Side-chain requirements for binding a fungal N-acetyltransferase domain

An exposed β-strand offers a binder backbone hydrogen bonds, but these say little about which sequence should supply them. The side chains must also fit the surrounding surface, where nonpolar patches lie beside charged groups that are costly to strip of water. This problem was examined for an N-acetyltransferase domain-containing protein from leotiomyceta and a 94-residue minibinder. All structures and effects described here came from prediction rather than measurement, and real binding may differ.

Target sequence: MDFPLVSVALAYDQNDPLDMAKVMPLVEVLPLFGTFYHVIEVLDKRDPTSWKATGPQQVLMRNATSTRHDYEGEGLMKKLAQFLMREAKLEGYRGIQIECLHDAVTHTWCHPPQPFKGELIAEVDMETYEEEAEDGKRVRVFAPAKQRGTKVFVTL

Starting binder sequence: MKLLYSTTSEKVKDALQEVIDFMDNSDNEDFNSIKEILFEIRDDPDSILGRYVRINLSEPNGYIILQFFVSGRIYVLKLRRDDKGIITASVFKD

Predicted complex (target, then binder):
Amino acid sequence: MDFPLVSVALAYDQNDPLDMAKVMPLVEVLPLFGTFYHVIEVLDKRDPTSWKATGPQQVLMRNATSTRHDYEGEGLMKKLAQFLMREAKLEGYRGIQIECLHDAVTHTWCHPPQPFKGELIAEVDMETYEEEAEDGKRVRVFAPAKQRGTKVFVTL
Amino acid sequence: MKLLYSTTSEKVKDALQEVIDFMDNSDNEDFNSIKEILFEIRDDPDSILGRYVRINLSEPNGYIILQFFVSGRIYVLKLRRDDKGIITASVFKD
Repeated sequence: MDFPLVSVALAYDQNDPLDMAKVMPLVEVLPLFGTFYHVIEVLDKRDPTSWKATGPQQVLMRNATSTRHDYEGEGLMKKLAQFLMREAKLEGYRGIQIECLHDAVTHTWCHPPQPFKGELIAEVDMETYEEEAEDGKRVRVFAPAKQRGTKVFVTL
Repeated sequence: MKLLYSTTSEKVKDALQEVIDFMDNSDNEDFNSIKEILFEIRDDPDSILGRYVRINLSEPNGYIILQFFVSGRIYVLKLRRDDKGIITASVFKD
């Protein structure tokens, strides 16, 4: 019997954040996620007052999505992303922030349908990114990961 | 996507029951397998999916979207809690 549930998308209001400690064990993205969020926050050069919510229903934070591997290539991730953008607009949101770990996801969110506008806010090449350790040596903090991590903001 | 049904309730379980009742009154055989997922969420709050739904709807304006693919057709269940604690459950078809 074919199992019909193919994707789950989680999102929360920036004004009322979820307890991420309760959510993280239920999603697939774990070992480098904390490091990634820290690095991409440092690389985000926006003025916080230009984008952050000052109340409810302003900025939606797109959290984990799980799409079944055997249904990749059916365009389901793109359809779900566009559905969320339209629904968030109807509910009064002015923007969605998402962190992406795959180039296909980054592309989808950077190129939303009109009239939405996607902007690449920050990116890190996990293969080459280095920081200076306390001993002065350059360290590849994501080794051996080779993907590109991004932060994208979609204006609705 | 076309909205097929929408309902509001104060509790996740009640919103899911109304969606199940809508599906029970439909001639759409695709709903048979979708309802099995809804039964899990309604009846097993300690399952992974049952916990996802409840944690994600524990804060105002929380969202969870379930996408179903049945025989080449796409359905979406959107669950959202507003700032007054009201749960909206909406069923869509592509």

In the starting model, the binder's second strand paired with the target between Pro4 and Ala11. Its third helix lay near target Lys22 and Leu26, and its third strand faced the target helix bearing Phe83, Glu87 and Glu91. Every substitution below was made in the binder, and each design was built from and compared with the running best, initially the starting sequence.

1. The first design combined Glu59→Tyr, Ile65→Thr, Val76→Ala and Lys78→Arg. On the target, Glu59 had touched Leu18, Ile65 had covered Leu80, Phe83 and Leu84, Val76 had met Phe83, and Lys78 had paired with Glu87 and Glu91. The calculation disfavored the set. Arg78 kept both salt bridges and Ala76 still reached target Phe83, but Tyr59 only grazed the target and Thr65 retained just Leu84 of its three nonpolar partners. Thinner hydrophobic coverage was a plausible cause, although no substitution was isolated.

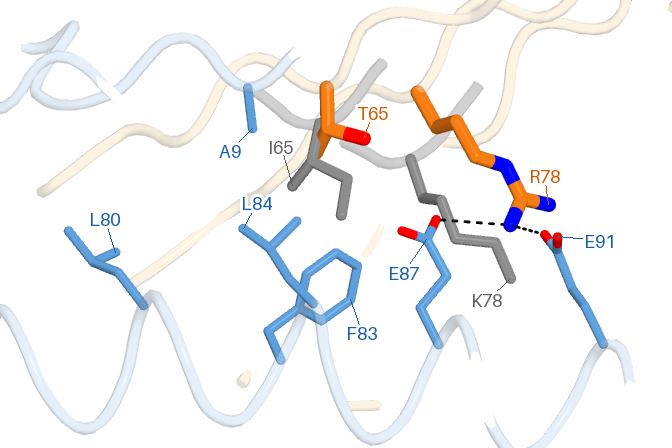
Ile65→Thr and Lys78→Arg near target Leu80, Phe83, Leu84, Glu87 and Glu91, with old side chains gray, new ones orange and target residues blue. Only one of the repeated predictions is pictured each time, with dashes for its possible hydrogen bonds; the text follows the consensus of the predictions, so the two can differ.

2. Tyr52→Ile, Glu59→Ile, Val76→Leu and Arg80→Glu were introduced together. Tyr52 had lain against target Leu26 and hydrogen-bonded to its backbone, while Glu59, Val76 and Arg80 had engaged target Leu18, Phe83 and Glu91, respectively. This design ranked lower. Ile59 kept its partner and Leu76 added target Leu80, but Ile52 made no lasting contact and Glu80 replaced a salt bridge with like charges. Either loss could have outweighed the added packing.

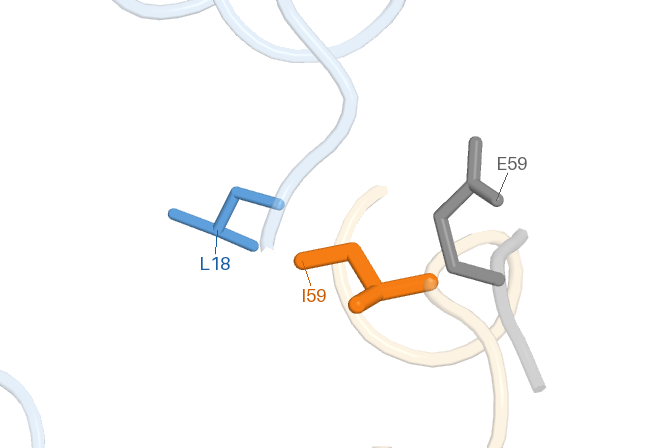
Glu59→Ile beside target Leu18, with the old binder laid onto the new pose.

3. Phe68→Asp altered a second-strand residue that had rested on target Pro4 and Leu5. It was disfavored by the calculation. Asp68 only brushed target Leu5, and nearby contacts rearranged. A short, charged side chain presumably could not replace the ring's cover over this nonpolar patch.

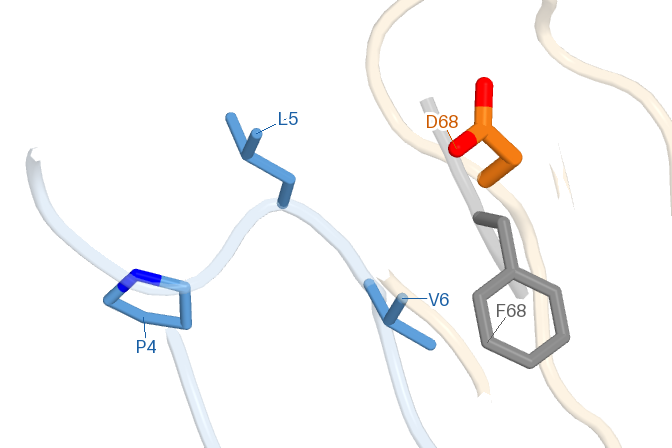
Phe68→Asp with target Pro4, Leu5 and Val6.

4. Gln67→Arg replaced a residue that had paired through its backbone with target Val6 and Ser7, touched Leu76 and Leu80, and hydrogen-bonded to the Leu76 backbone. The design ranked far lower. No reliable binding arrangement emerged, so new contacts could not be assigned. The longer, charged arginine may have been hard to accommodate between the target's strand and helix.

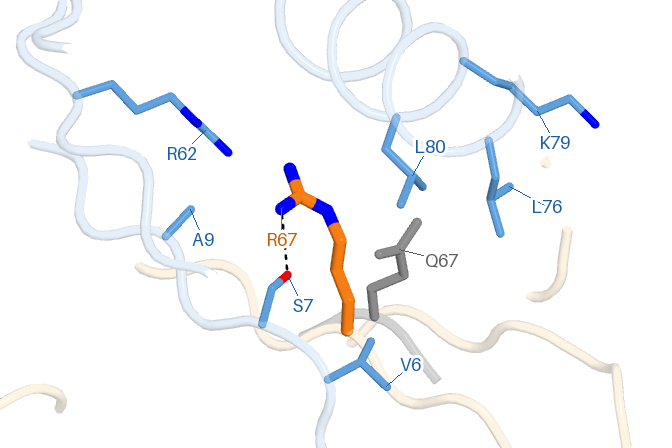
Gln67→Arg among target Val6, Ser7, Arg62, Leu76, Lys79 and Leu80.

5. Phe69→Met changed the end of the paired strand, where the ring had contacted target Val6, Tyr71 and Leu76 and the backbone had bonded to Pro4. The ranking was essentially unchanged, and phenylalanine was retained. Met69 preserved all but the Tyr71 contact, suggesting that a long, flexible nonpolar chain could stand in for the ring.

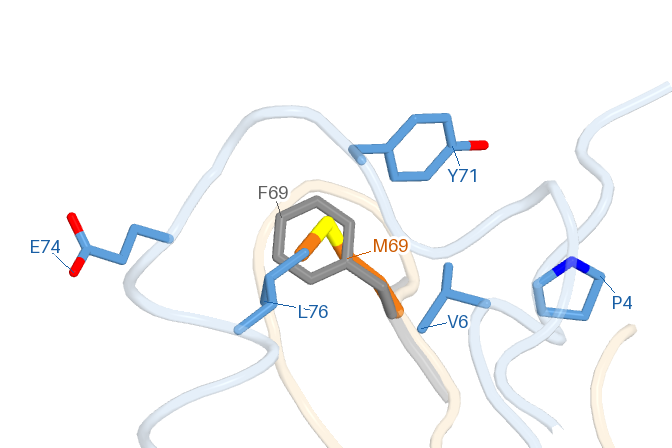
Phe69→Met near target Pro4, Val6, Tyr71 and Leu76.

6. Ile74→Pro was made in the third strand, where isoleucine had leaned on target Leu76 and Lys79. The calculation disfavored it. Pro74 scarcely reached target Leu76, and binder residues 65, 66 and 67 each lost a contact. Proline lacks a backbone NH and suits sheets poorly, so it may have disturbed the neighboring strand as well.

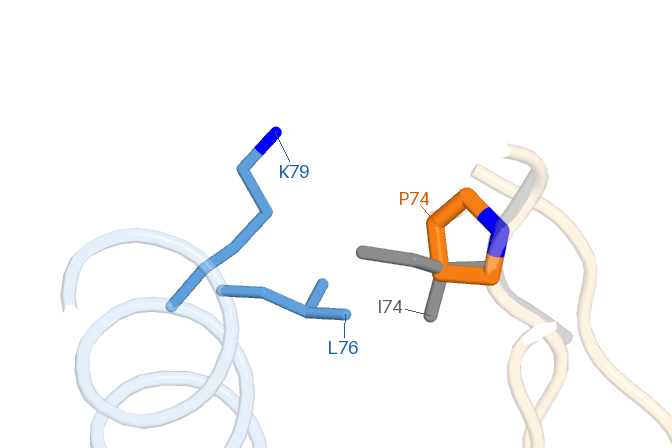
Ile74→Pro beside target Leu76 and Lys79.

7. Leu66→Phe enlarged a second-strand side chain that had sat against target Leu5 and Val8. The calculation favored this design, which became the running best. Phe66 had the same two partners, so the contacts alone did not explain the gain. The broader ring may have filled the space over them more completely.

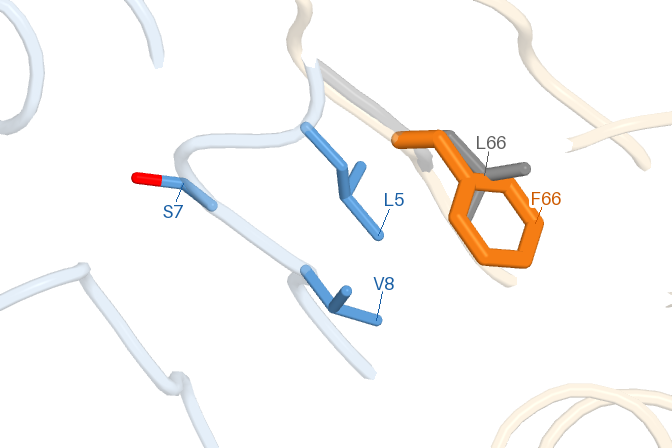
Leu66→Phe with target Leu5, Ser7 and Val8.

8. Ser47→Pro, Asn56→Ala, Gln67→Ile and Arg80→Glu were added to the Phe66 design. Ser47 had made no persistent target contact, Asn56 had touched target Leu10, Gln67 had linked the target's strand and helix, and Arg80 had paired with target Glu91. The combination ranked far lower. Pro47 and Ala56 left their contacts unchanged, while Glu80 again faced a like charge. Ile67 kept the strand pairing but lost target Leu76, including the hydrogen bond. Together with design 4, this suggested a need for glutamine, though the four effects were inseparable.

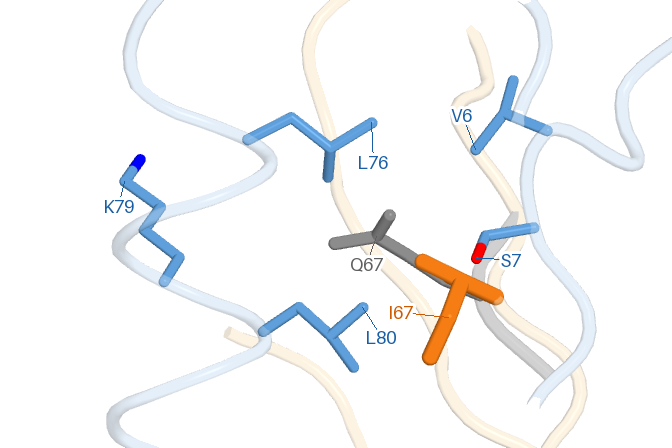
Gln67→Ile near target Val6, Ser7, Leu76 and Leu80.

9. Asn56→His modified a third-helix residue adjoining target Leu10. The calculation showed no clear preference, and the running best stood. His56 reached target Leu18 as well as Leu10, so the ring evidently fitted, but the extra contact brought no appreciable advantage.

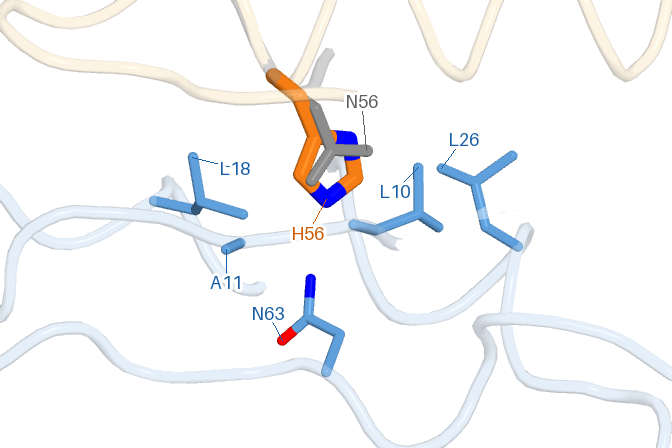
Asn56→His with target Leu10, Leu18 and Leu26.

10. Tyr63→Ile replaced a residue that had touched target Leu60, Leu84 and Glu91, with hydrogen bonds to Glu91 and, backbone to backbone, Ala11. This design ranked lower. The binder shifted, and Ile63 met target Glu91 and Tyr93 without either hydrogen bond. In this background, tyrosine probably helped to hold that end of the strand in place.

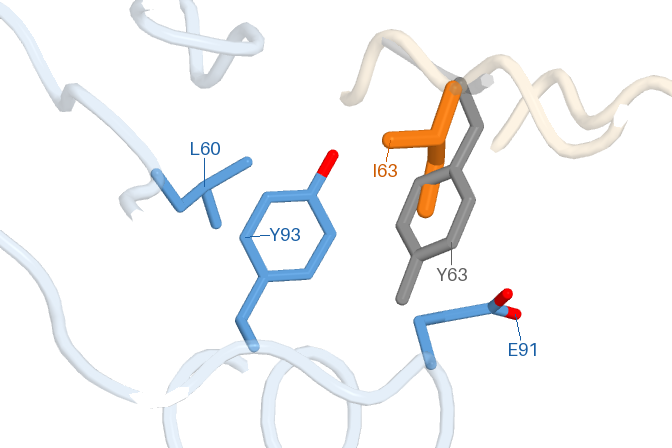
Tyr63→Ile near target Leu60, Glu91 and Tyr93, with the old binder laid onto the new pose.

11. Glu59→Gln neutralized a loop residue lying against target Asp16 and Leu18. The design ranked about level with the running best and was not kept. Gln59 retained only the Leu18 contact, while binder Asn61 gained a hydrogen bond to target Asp13 and a contact with Gln57. Removing the negative charge near target Asp16 was apparently insufficient by itself.

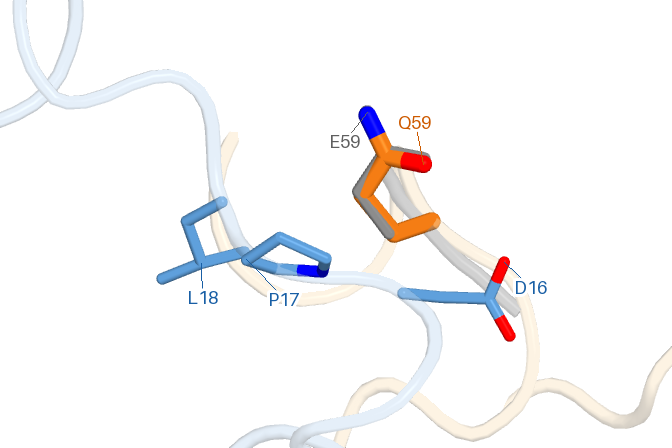
Glu59→Gln beside target Asp16, Pro17 and Leu18.

12. Ile64→Leu, Ile65→Leu, Phe69→Trp and Val76→Thr were combined. On the target, Ile64 had contacted Val8 and Leu10, Ile65 Phe83 and Leu84, Phe69 Val6, Tyr71 and Leu76, and Val76 Phe83. The calculation strongly disfavored the result. Leu64 lost target Val8 and binder Asp83 approached the like-charged target Asp16, yet Leu65 and Trp69 gained partners and Thr76 kept its own. The contacts hardly explained so large a drop, though losing two β-branched, strand-favoring isoleucines may have contributed.

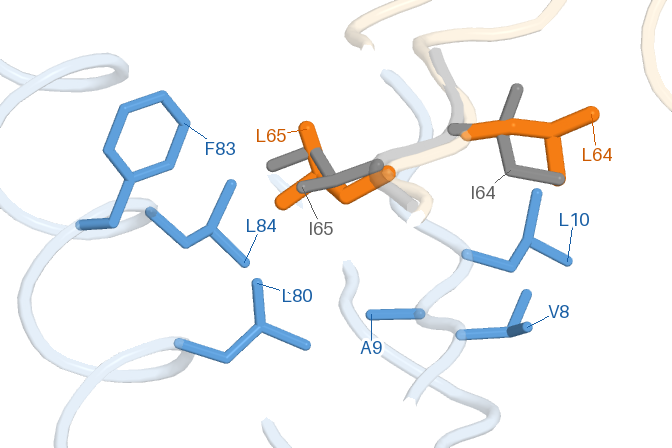
Ile64→Leu and Ile65→Leu with target Val8, Leu10, Leu80, Phe83 and Leu84.

13. Tyr52→Leu, Asn56→His, Glu59→Arg and Tyr63→Ile were made together. In the running best, Tyr52 had touched target Leu10 and Leu26, Asn56 target Leu10, Glu59 target Asp16 and Leu18, and Tyr63 target Ala11, Leu60, Leu84 and Glu91. This design ranked higher, and all four substitutions were carried forward. Leu52 lay against target Leu26 and Val27, His56 spanned target Leu10, Leu18 and Val23, and Arg59 formed a salt bridge with target Asp16. Ile63 now kept the backbone bond to target Ala11 and the Leu60 contact. Since His56 alone had been neutral and Ile63 alone disfavored, the gain probably came from Leu52, Arg59 or cooperation within the set.

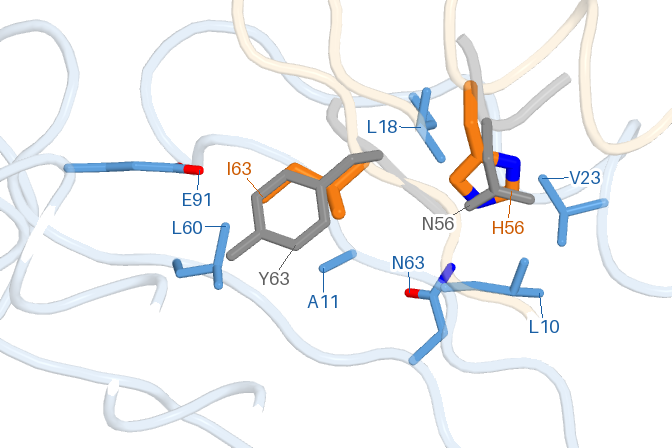
Tyr63→Ile and Asn56→His among target Leu10, Ala11, Leu18, Val23, Leu60 and Glu91.

14. Ile63→Leu, Ile74→Glu, Arg80→Gly and Phe92→Tyr followed. Ile63 had engaged target Ala11 and Leu60, Ile74 target Leu76 and Lys79, Arg80 target Glu91, and Phe92 target Phe83. The calculation neither favored nor disfavored the set, which was not adopted. Leu63 kept the strand pairing but lost Leu60, and Tyr92 stayed on Phe83. Gly80 gave up a salt bridge while Glu74 gained one with target Lys79, so opposing effects may have cancelled.

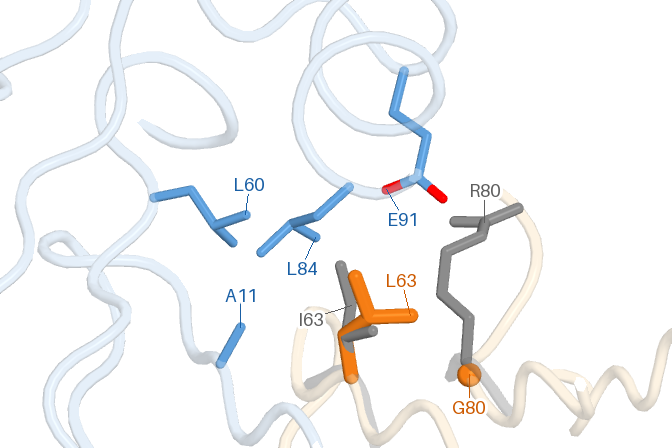
Ile63→Leu and Arg80→Gly near target Ala11, Leu60, Leu84 and Glu91.

15. Phe69→Leu replaced the ring that had rested on target Val6 and Leu76, beside the backbone bond to Pro4. The design ranked lower. The binder adopted a different pose, with Leu69 bonded through its backbone to target Ser7 and touching target His69. Given the earlier tolerance of methionine, leucine's shorter, branched shape seemed a likelier cause than the loss of aromaticity.

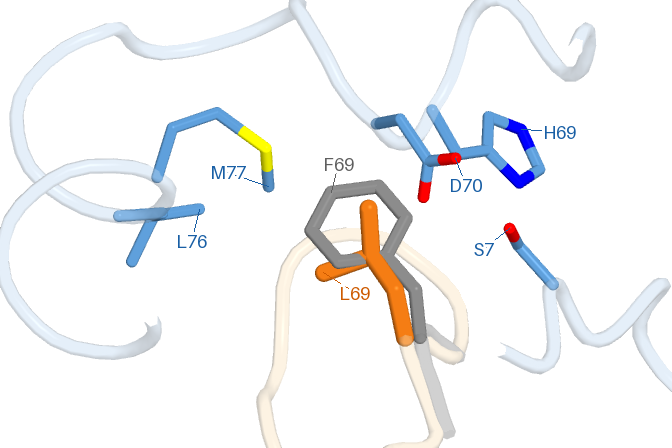
Phe69→Leu near target Ser7, His69 and Leu76, with the old binder laid onto the new pose.

The overall best was design 13, carrying Tyr52→Leu, Asn56→His, Glu59→Arg, Tyr63→Ile and Leu66→Phe. It ranked far higher than the start, and its interface was predicted with confidence.

Final binder sequence: MKLLYSTTSEKVKDALQEVIDFMDNSDNEDFNSIKEILFEIRDDPDSILGRLVRIHLSRPNGIIIFQFFVSGRIYVLKLRRDDKGIITASVFKD

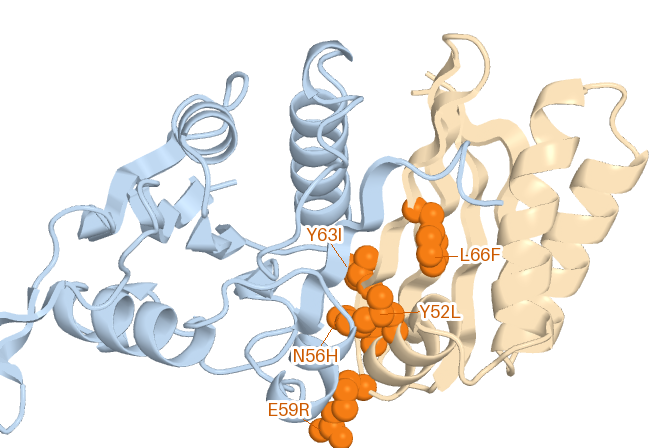
The final complex, with the target pale blue, the binder pale orange and side chains that differ from the start shown as orange spheres.

The predictions favored a binder whose residues 63 to 69 paired with the target from Pro4 to Ala11. Along this strand they favored phenylalanine at 66 and 68, covering target Pro4, Leu5 and Val8, a neutral, hydrogen-bonding glutamine at 67, and phenylalanine or methionine at 69. Ile64, Ile65 and Val76 seemed worth keeping over the target's nonpolar strand and helix, although they were changed only in groups. Leu52, His56, Arg59 and Ile63 were favored as a set, joining nonpolar contact around target Leu18, Val23 and Leu26 to a salt bridge with Asp16. The modelled interface also placed positive side chains at binder positions 78 and 80 opposite target Glu87 and Glu91, though Arg80 may have been dispensable.

The predictions argued against arginine at binder position 67, aspartate at 68, leucine at 69, proline at 74, and isoleucine at 63 without its accompanying substitutions. Less directly, they discouraged isoleucine at 67 and glutamate at 80.